Side-chain choices in a minibinder for a DUF397 protein

The target was a DUF397 domain-containing protein from Actinomycetes. Its site combined strand residues with glycine-rich loops and presented aromatic, aliphatic and charged side chains to a helical minibinder of 63 residues.

Target sequence: MPRKSRKPRRLVADGRTYLWTLRHHHRAGASGRSEDCRETLTLYPQADGSGGPLRIVFAEAPGRYVPGGAPFGSGDVGFVRGGSLNLHEPGAVRALLDEALAGGRWPDDRRATEIDGWTLLEAASARHS

Starting binder sequence: MSKYQRKLLLEYKWFLDWFGAFMTKDELKELRRLYLKAMKNKKAKGEFQRYAFKVIRRIQHDN

Modelled complex:
Amino acid sequence: MPRKSRKPRRLVADGRTYLWTLRHHHRAGASGRSEDCRETLTLYPQADGSGGPLRIVFAEAPGRYVPGGAPFGSGDVGFVRGGSLNLHEPGAVRALLDEALAGGRWPDDRRATEIDGWTLLEAASARHS
Amino acid sequence: MSKYQRKLLLEYKWFLDWFGAFMTKDELKELRRLYLKAMKNKKAKGEFQRYAFKVIRRIQHDN
């Protein structure tokens, strides 16, 4: 019997509650290989008067891996020669949120904000490890 | 080729595409051995994945 599989998870940080989801996107390649893979972490603020959601996007690029049927399982993003995170771990999500807020990168006057996740990853992985 | 085997092949190719250039000859040989074992027996997939993780950690620590 099918179930809803994308129920948002709850994160409480500094007295504020967020809901968050993780989604994988790709383009199907000719050989069945996923191409242009990306992981998107979306955080939804719950307080009245908050701005729109924060989307943290990890698009695959040279030296920057994301899941594509990889052996690490879903949620694994990282630099080939550097830090990494598993985005299913609440601590990793908290570290990314903290870095985004510390940098003033989630203004409260917009419908939605998108951040290149690679700009947060090094600091977030250091904080979380 | 089964659906399982197709997925495992894609995982192996994905791994080599990202990390192959930084792997030693011994690591390449061992990963291939574990891949082939997992192609023959689904219960060996965990062993393949754990070794792949070990290689990733070494590459990331070697910087």

Nothing was measured in a laboratory: the structures were predicted, and each effect was judged from a computed assessment of the interface.

In the starting model, helix 1 of the binder laid Trp14, Phe15, Trp18, Phe19 and Phe22 across a surface that included target Tyr65, Phe72 and Val80. Binder Asp17 formed a salt bridge with target Arg33, and helix 3 contributed Phe53 and Gln60. Each step made one mutation in the working design, meaning the best variant up to that point, and was compared with it. Only improvements were carried forward.

1. Binder Phe19, in helix 1, rested against target Tyr65 and Val80. The mutation Phe19 to Tyr was predicted to weaken binding greatly and was dropped. The variant could not be placed reliably on the target. Tyrosine adds only a hydroxyl, so this hydrophobic contact may have lacked either room or a partner for a polar group.

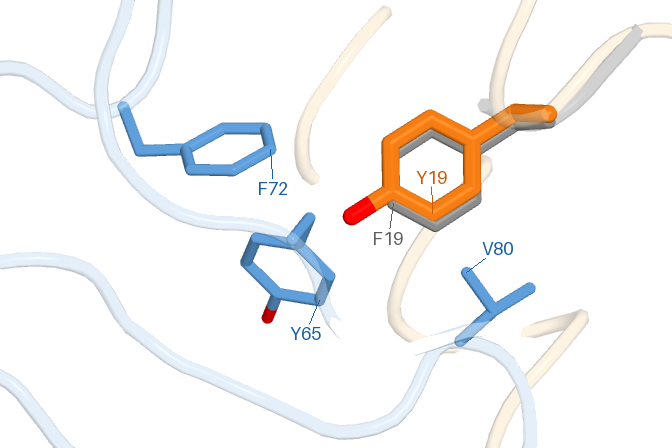
Phe19 to Tyr, with the variant overlaid on the earlier design's pose, showing the old side chain in gray, the new one in orange and target Tyr65, Phe72 and Val80 in blue. Here and below, any dashes link polar atoms that lie close in one sampled model; the text goes by what most predictions agree on, which may be fewer bonds.

2. Trp14 to Met replaced a helix 1 residue that packed against target Tyr65, Gly68 and Phe72 and hydrogen-bonded to the backbone of Val66. The variant underperformed in silico by a wide margin, and its contacts were uncertain. Methionine is hydrophobic, but it offers neither the broad indole face nor the ring NH, and either loss could have mattered.

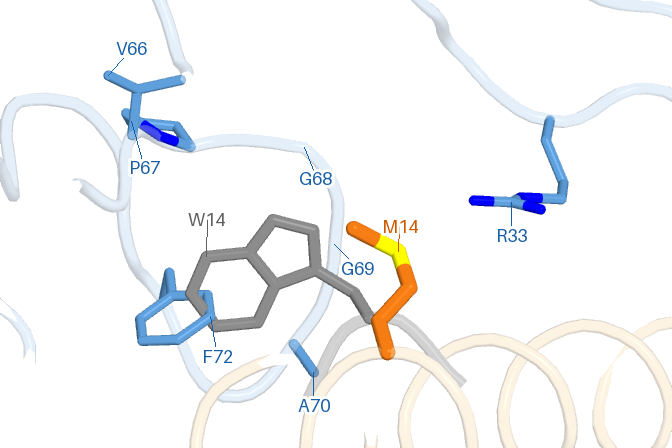
Trp14 to Met, shown with target Arg33, Val66, Gly68 and Phe72.

3. Binder Ala52, in helix 3, had no consistent contact with the target. Changing Ala52 to Leu was predicted to weaken binding, so alanine stayed. No dependable arrangement of the complex emerged to explain why, although a larger side chain might have crowded the nearby target loop or the binder's own helices.

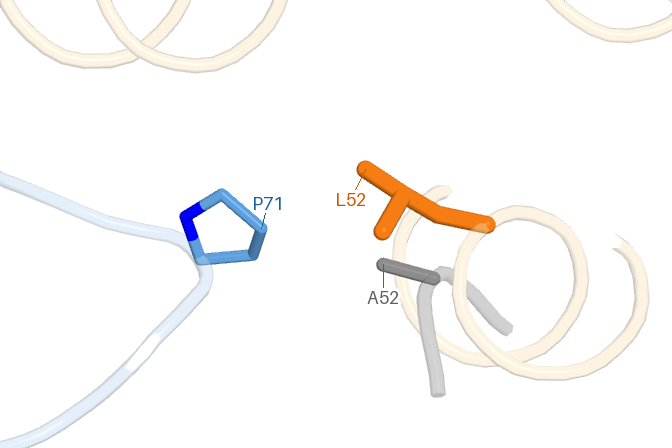
Ala52 to Leu, shown with target Pro71.

4. Ile59 to Tyr altered a helix 3 residue that only grazed target Val80 and Arg81. In silico, this variant greatly underperformed the working design. Its position on the target was unresolved, and the light original contacts did not account for so large an effect. The bulkier ring may have been hard to accommodate.

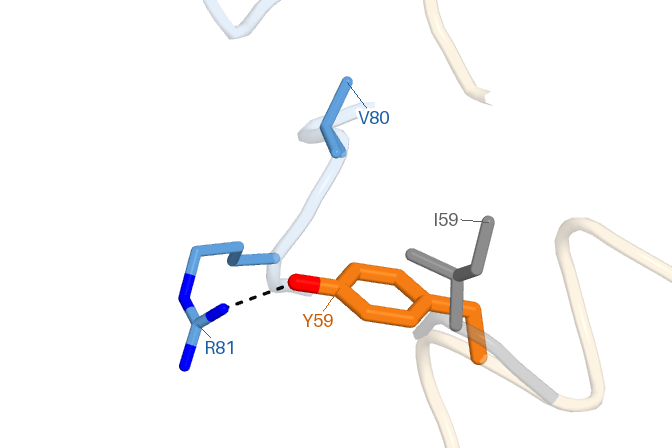
Ile59 to Tyr, beside target Val80 and Arg81.

5. Binder Trp18, in helix 1, lay along the target loop from Glu60 through Tyr65. Mutating Trp18 to Phe was predicted to weaken binding sharply and gave no trustworthy model of the complex. Aromatic character alone was apparently insufficient, perhaps because a single ring could not cover as much of the loop.

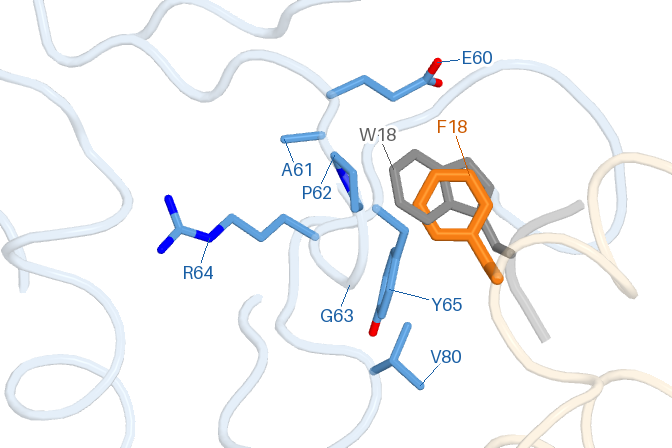
Trp18 to Phe, with target Glu60 through Tyr65 and Val80.

6. Trp14 to Glu put an acid in place of the indole that touched target Tyr65, Gly68 and Phe72 and bonded to the Val66 backbone. The variant underperformed in silico and was set aside. Its contacts could not be assigned, but glutamate, like methionine, presumably could not replace the indole's flat surface or its hydrogen bond donor.

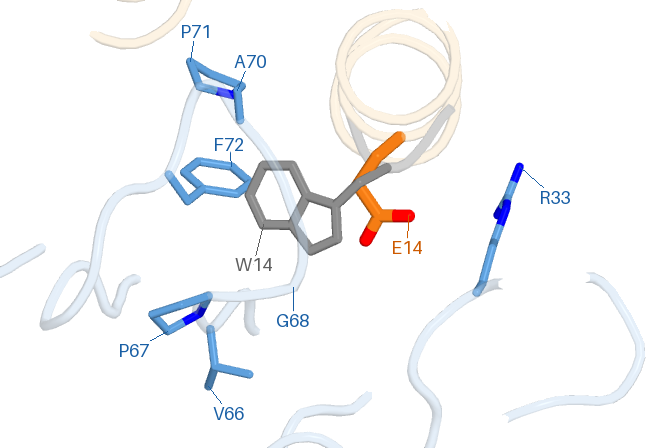
Trp14 to Glu, with target Arg33, Val66, Gly68 and Phe72.

7. Binder Lys13, in helix 1, made no lasting contact with the target. Lys13 to His was predicted to strengthen binding and entered the working design. The histidine also lacked a steady partner in this model, while binder Glu11 gained a hydrogen bond to the backbone of target Phe72. The benefit may therefore have been indirect, through a small change in how the helix sat.

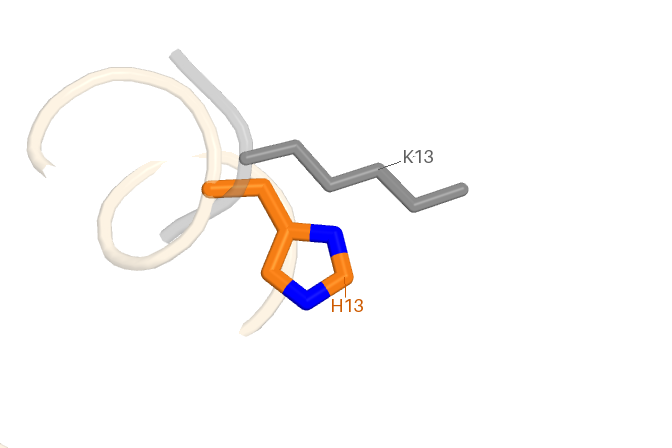
Lys13 to His, with no target residue near enough to be drawn.

8. Phe15 to Val shortened a helix 1 side chain that leaned on target Phe72. The variant outperformed the working design in silico and replaced it. Valine still touched Phe72, although binder Gln60 lost a hydrogen bond to target Ser84. These contacts did not explain the gain, but a compact hydrophobic group may have let the target ring settle more comfortably.

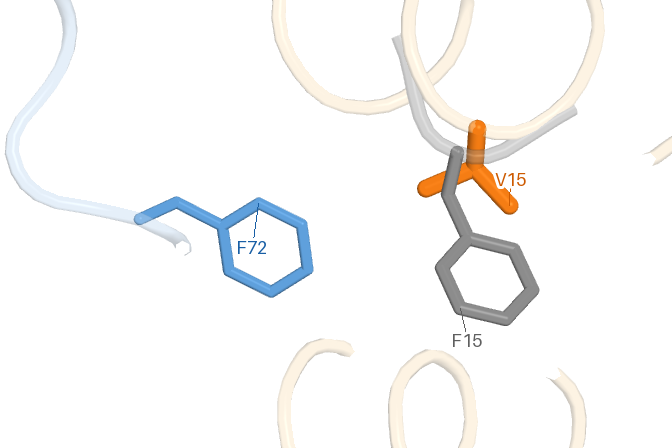
Phe15 to Val, beside target Phe72.

9. Asn63, in the loop at the binder's C terminus, brushed target Arg81. Asn63 to Asp left predicted binding about the same and was not kept. The aspartate did form a salt bridge with Arg81. An ion pair at a chain end may bring little net benefit, because it competes with water and restrains a mobile segment.

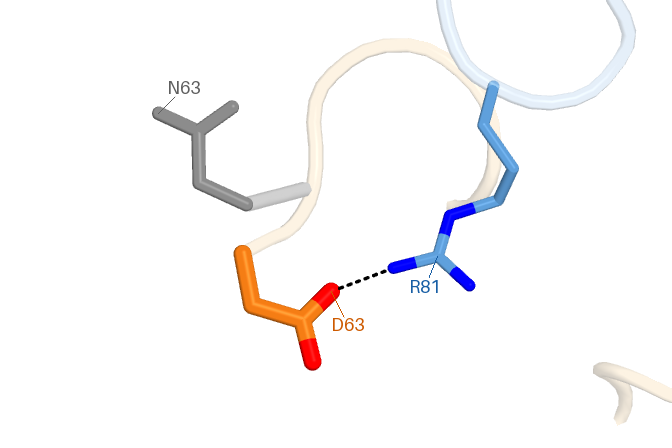
Asn63 to Asp, beside target Arg81.

10. Binder Phe22, in helix 1, packed against target Val80 and Arg81. With the mutation Phe22 to Asp, the design underperformed in silico. Aspartate stayed against Arg81 and formed a salt bridge with it, but no longer touched Val80. The charge pair probably did not repay the loss of hydrophobic packing, and phenylalanine was retained.

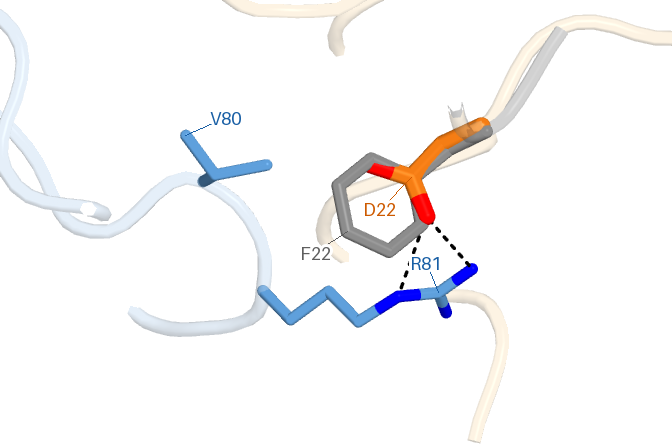
Phe22 to Asp, with target Val80 and Arg81.

11. Phe19 to Ser removed the helix 1 ring that sat against target Tyr65 and Val80. A large weakening of binding was predicted, with no reliable placement of the binder. Small, polar serine likely left this patch poorly covered. Together with the tyrosine result, this suggested a need for a nonpolar side chain of closely matched size.

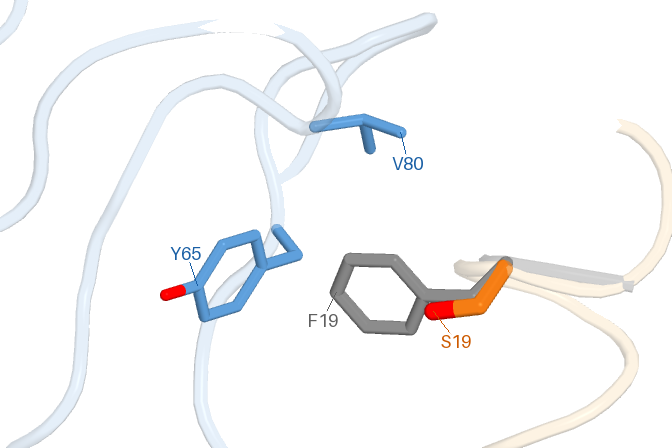
Phe19 to Ser, overlaid on the earlier design's pose, with target Tyr65 and Val80.

12. Binder Gln60, in helix 3, hydrogen-bonded to target Tyr65 and to the backbone of Phe79. The Gln60 to Met variant underperformed severely in silico, and its binding geometry remained uncertain. Methionine has a similar reach but no amide, which pointed to the hydrogen bonds as glutamine's likely contribution.

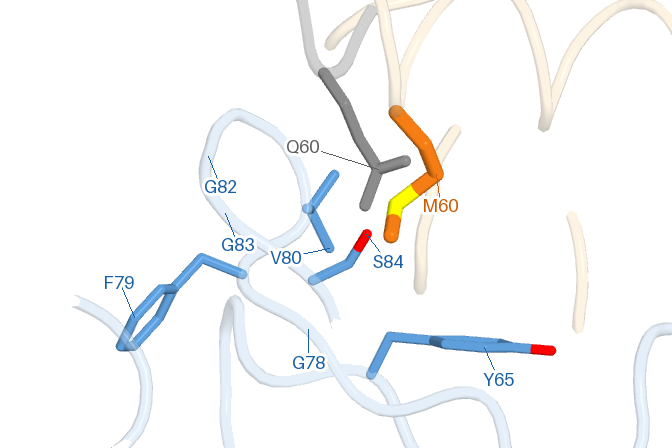
Gln60 to Met, with target Tyr65, Phe79, Val80 and Ser84.

13. Gln60 to Trp exchanged the same amide, the partner of target Tyr65 and the Phe79 backbone, for a large aromatic group. This too was predicted to weaken binding greatly. No credible complex was obtained. Although an indole can donate a hydrogen bond, its bulk and rigidity probably kept it from standing in for an amide that both donates and accepts.

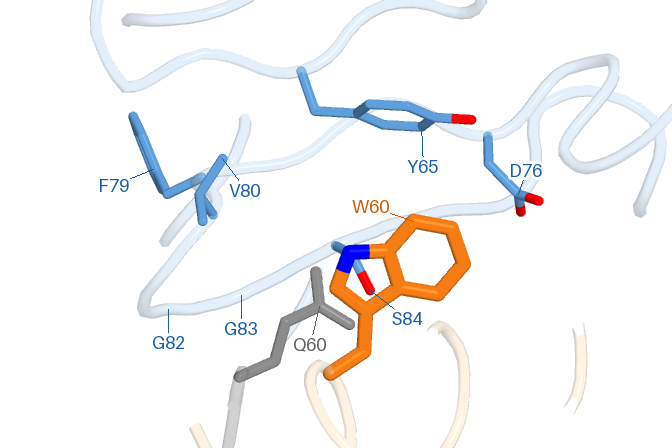
Gln60 to Trp, with target Tyr65, Asp76, Phe79 and Val80.

14. In the working design, binder Trp18 contacted target Glu60, Ala61, Gly63, Arg64, Tyr65 and Val80. Trp18 to Lys underperformed by a large margin in silico, leaving the new contacts undefined. Lysine could in principle pair with Glu60, but a thin, charged chain was unlikely to replace the broad packing that even phenylalanine had apparently failed to supply.

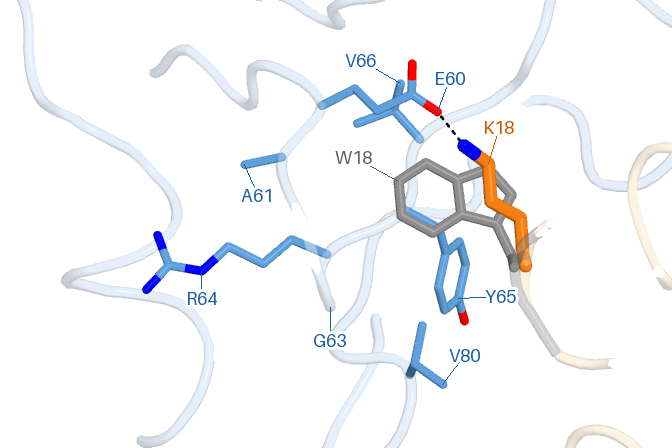
Trp18 to Lys, with target Glu60, Ala61, Arg64, Tyr65 and Val80.

15. Asp62 to Glu lengthened an acid in the binder's terminal loop that made only glancing contact with target Arg81. The two designs performed comparably in silico, and aspartate stayed. Glutamate touched Arg81 just as lightly, suggesting that extra reach mattered little at this edge of the interface.

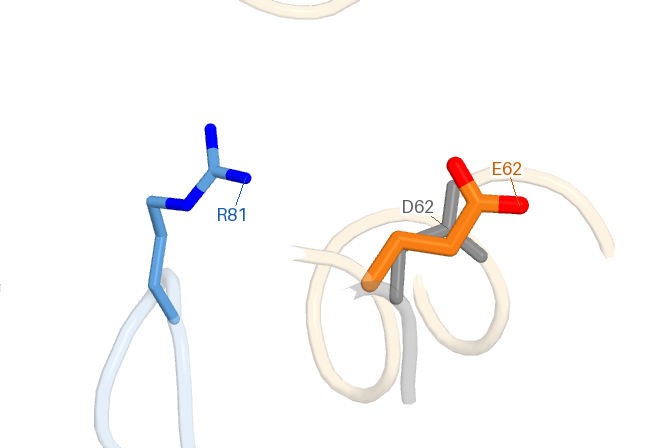
Asp62 to Glu, beside target Arg81.

16. Gln60 to Thr placed a shorter polar residue where glutamine had bonded to target Tyr65 and the Phe79 backbone. Binding was predicted to weaken greatly. Threonine packed against target Tyr65 and Val80 and made a backbone-to-backbone hydrogen bond with Gly82, while binder Asn63 gained a backbone hydrogen bond to target Arg81. The original bonds were gone, however, probably because threonine could not reach, and the new contacts apparently did not compensate.

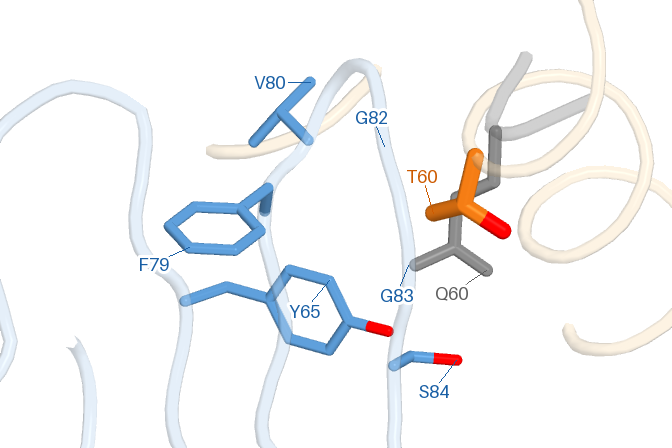
Gln60 to Thr, with target Tyr65, Phe79, Val80 and Gly82.

17. Binder Phe53, in helix 3, lay against target Phe72. Phe53 to Arg outperformed the working design in silico and was carried forward. Arginine preserved the Phe72 contact and added a salt bridge with target Asp76. Its long side chain likely suited a spot where an aromatic ring neighbored an acid, gaining a charge pair without giving up a packing partner as Asp22 had.

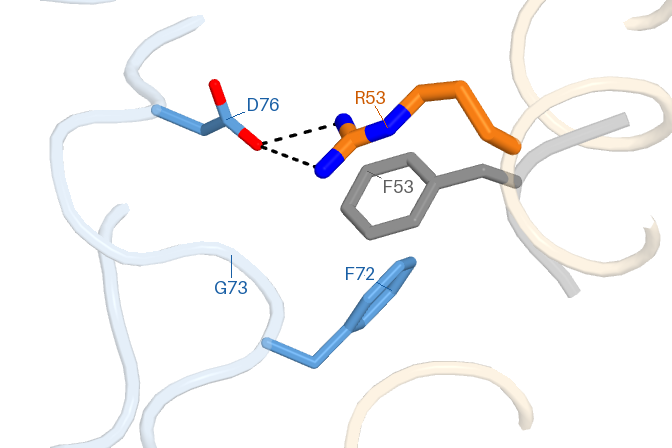
Phe53 to Arg, with target Phe72, Gly73 and Asp76.

18. Val15 to Phe restored the starting residue at a helix 1 position in contact with target Phe72. The reversal was predicted to weaken binding, so valine remained. Phenylalanine also touched Phe72, and contacts returned between binder Trp18 and target Gly63 and between binder Gln60 and target Ser84. However, binder Ile56 lost its packing on Phe72, as did Gln60 on target Tyr65. The larger ring may have hindered the seating of helix 3, consistent with step 8.

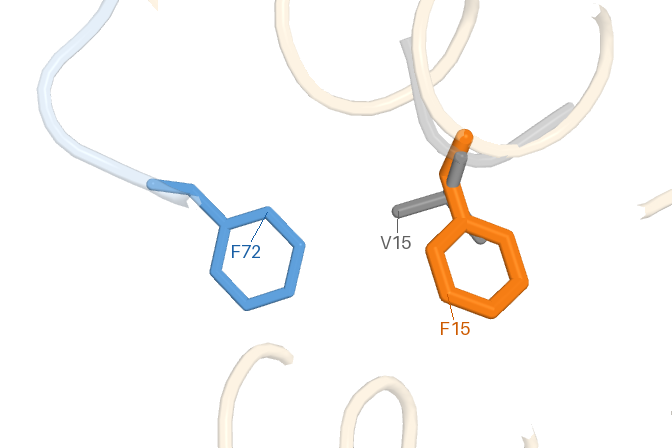
Val15 to Phe, beside target Phe72.

The best design overall came from step 17 and combined Lys13 to His, Phe15 to Val and Phe53 to Arg. It far outperformed the starting binder in silico, and its interface was predicted with confidence.

Final binder sequence: MSKYQRKLLLEYHWVLDWFGAFMTKDELKELRRLYLKAMKNKKAKGEFQRYARKVIRRIQHDN

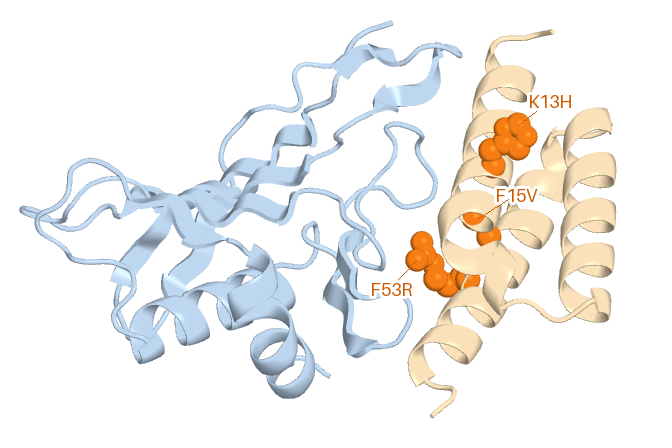
The whole final complex, with the target in pale blue, the binder in pale orange and the side chains that differ from the start as orange spheres.

The predictions favored an aromatic core on binder helix 1. Trp14 supplied a broad ring and a hydrogen bond to the target Val66 backbone, Trp18 covered the loop leading to target Tyr65, and Phe19 and Phe22 packed around target Val80. On helix 3, Gln60 appeared to provide the reach and amide chemistry needed for target Tyr65 and the Phe79 backbone. Every replacement tried at these positions was predicted to weaken binding.

Around target Phe72, the models preferred compact side chains at binder positions 15 and 52, valine and alanine respectively, with an arginine at 53 that could also reach target Asp76. Binder Glu11, Gln49 and Ile56 completed the contacts with Phe72. Target Arg33 met binder Asp17 and, in the final model, also packed against and hydrogen-bonded to His13, a contact that had not been steady when the histidine was introduced.

The predictions argued against shrinking the tryptophans, putting polar groups at binder positions 19 or 22, replacing the amide at 60, or adding bulk at 15, 52 or 59. Acidic substitutions in the terminal loop made little difference. A new salt bridge was favored only where it came with preserved hydrophobic packing.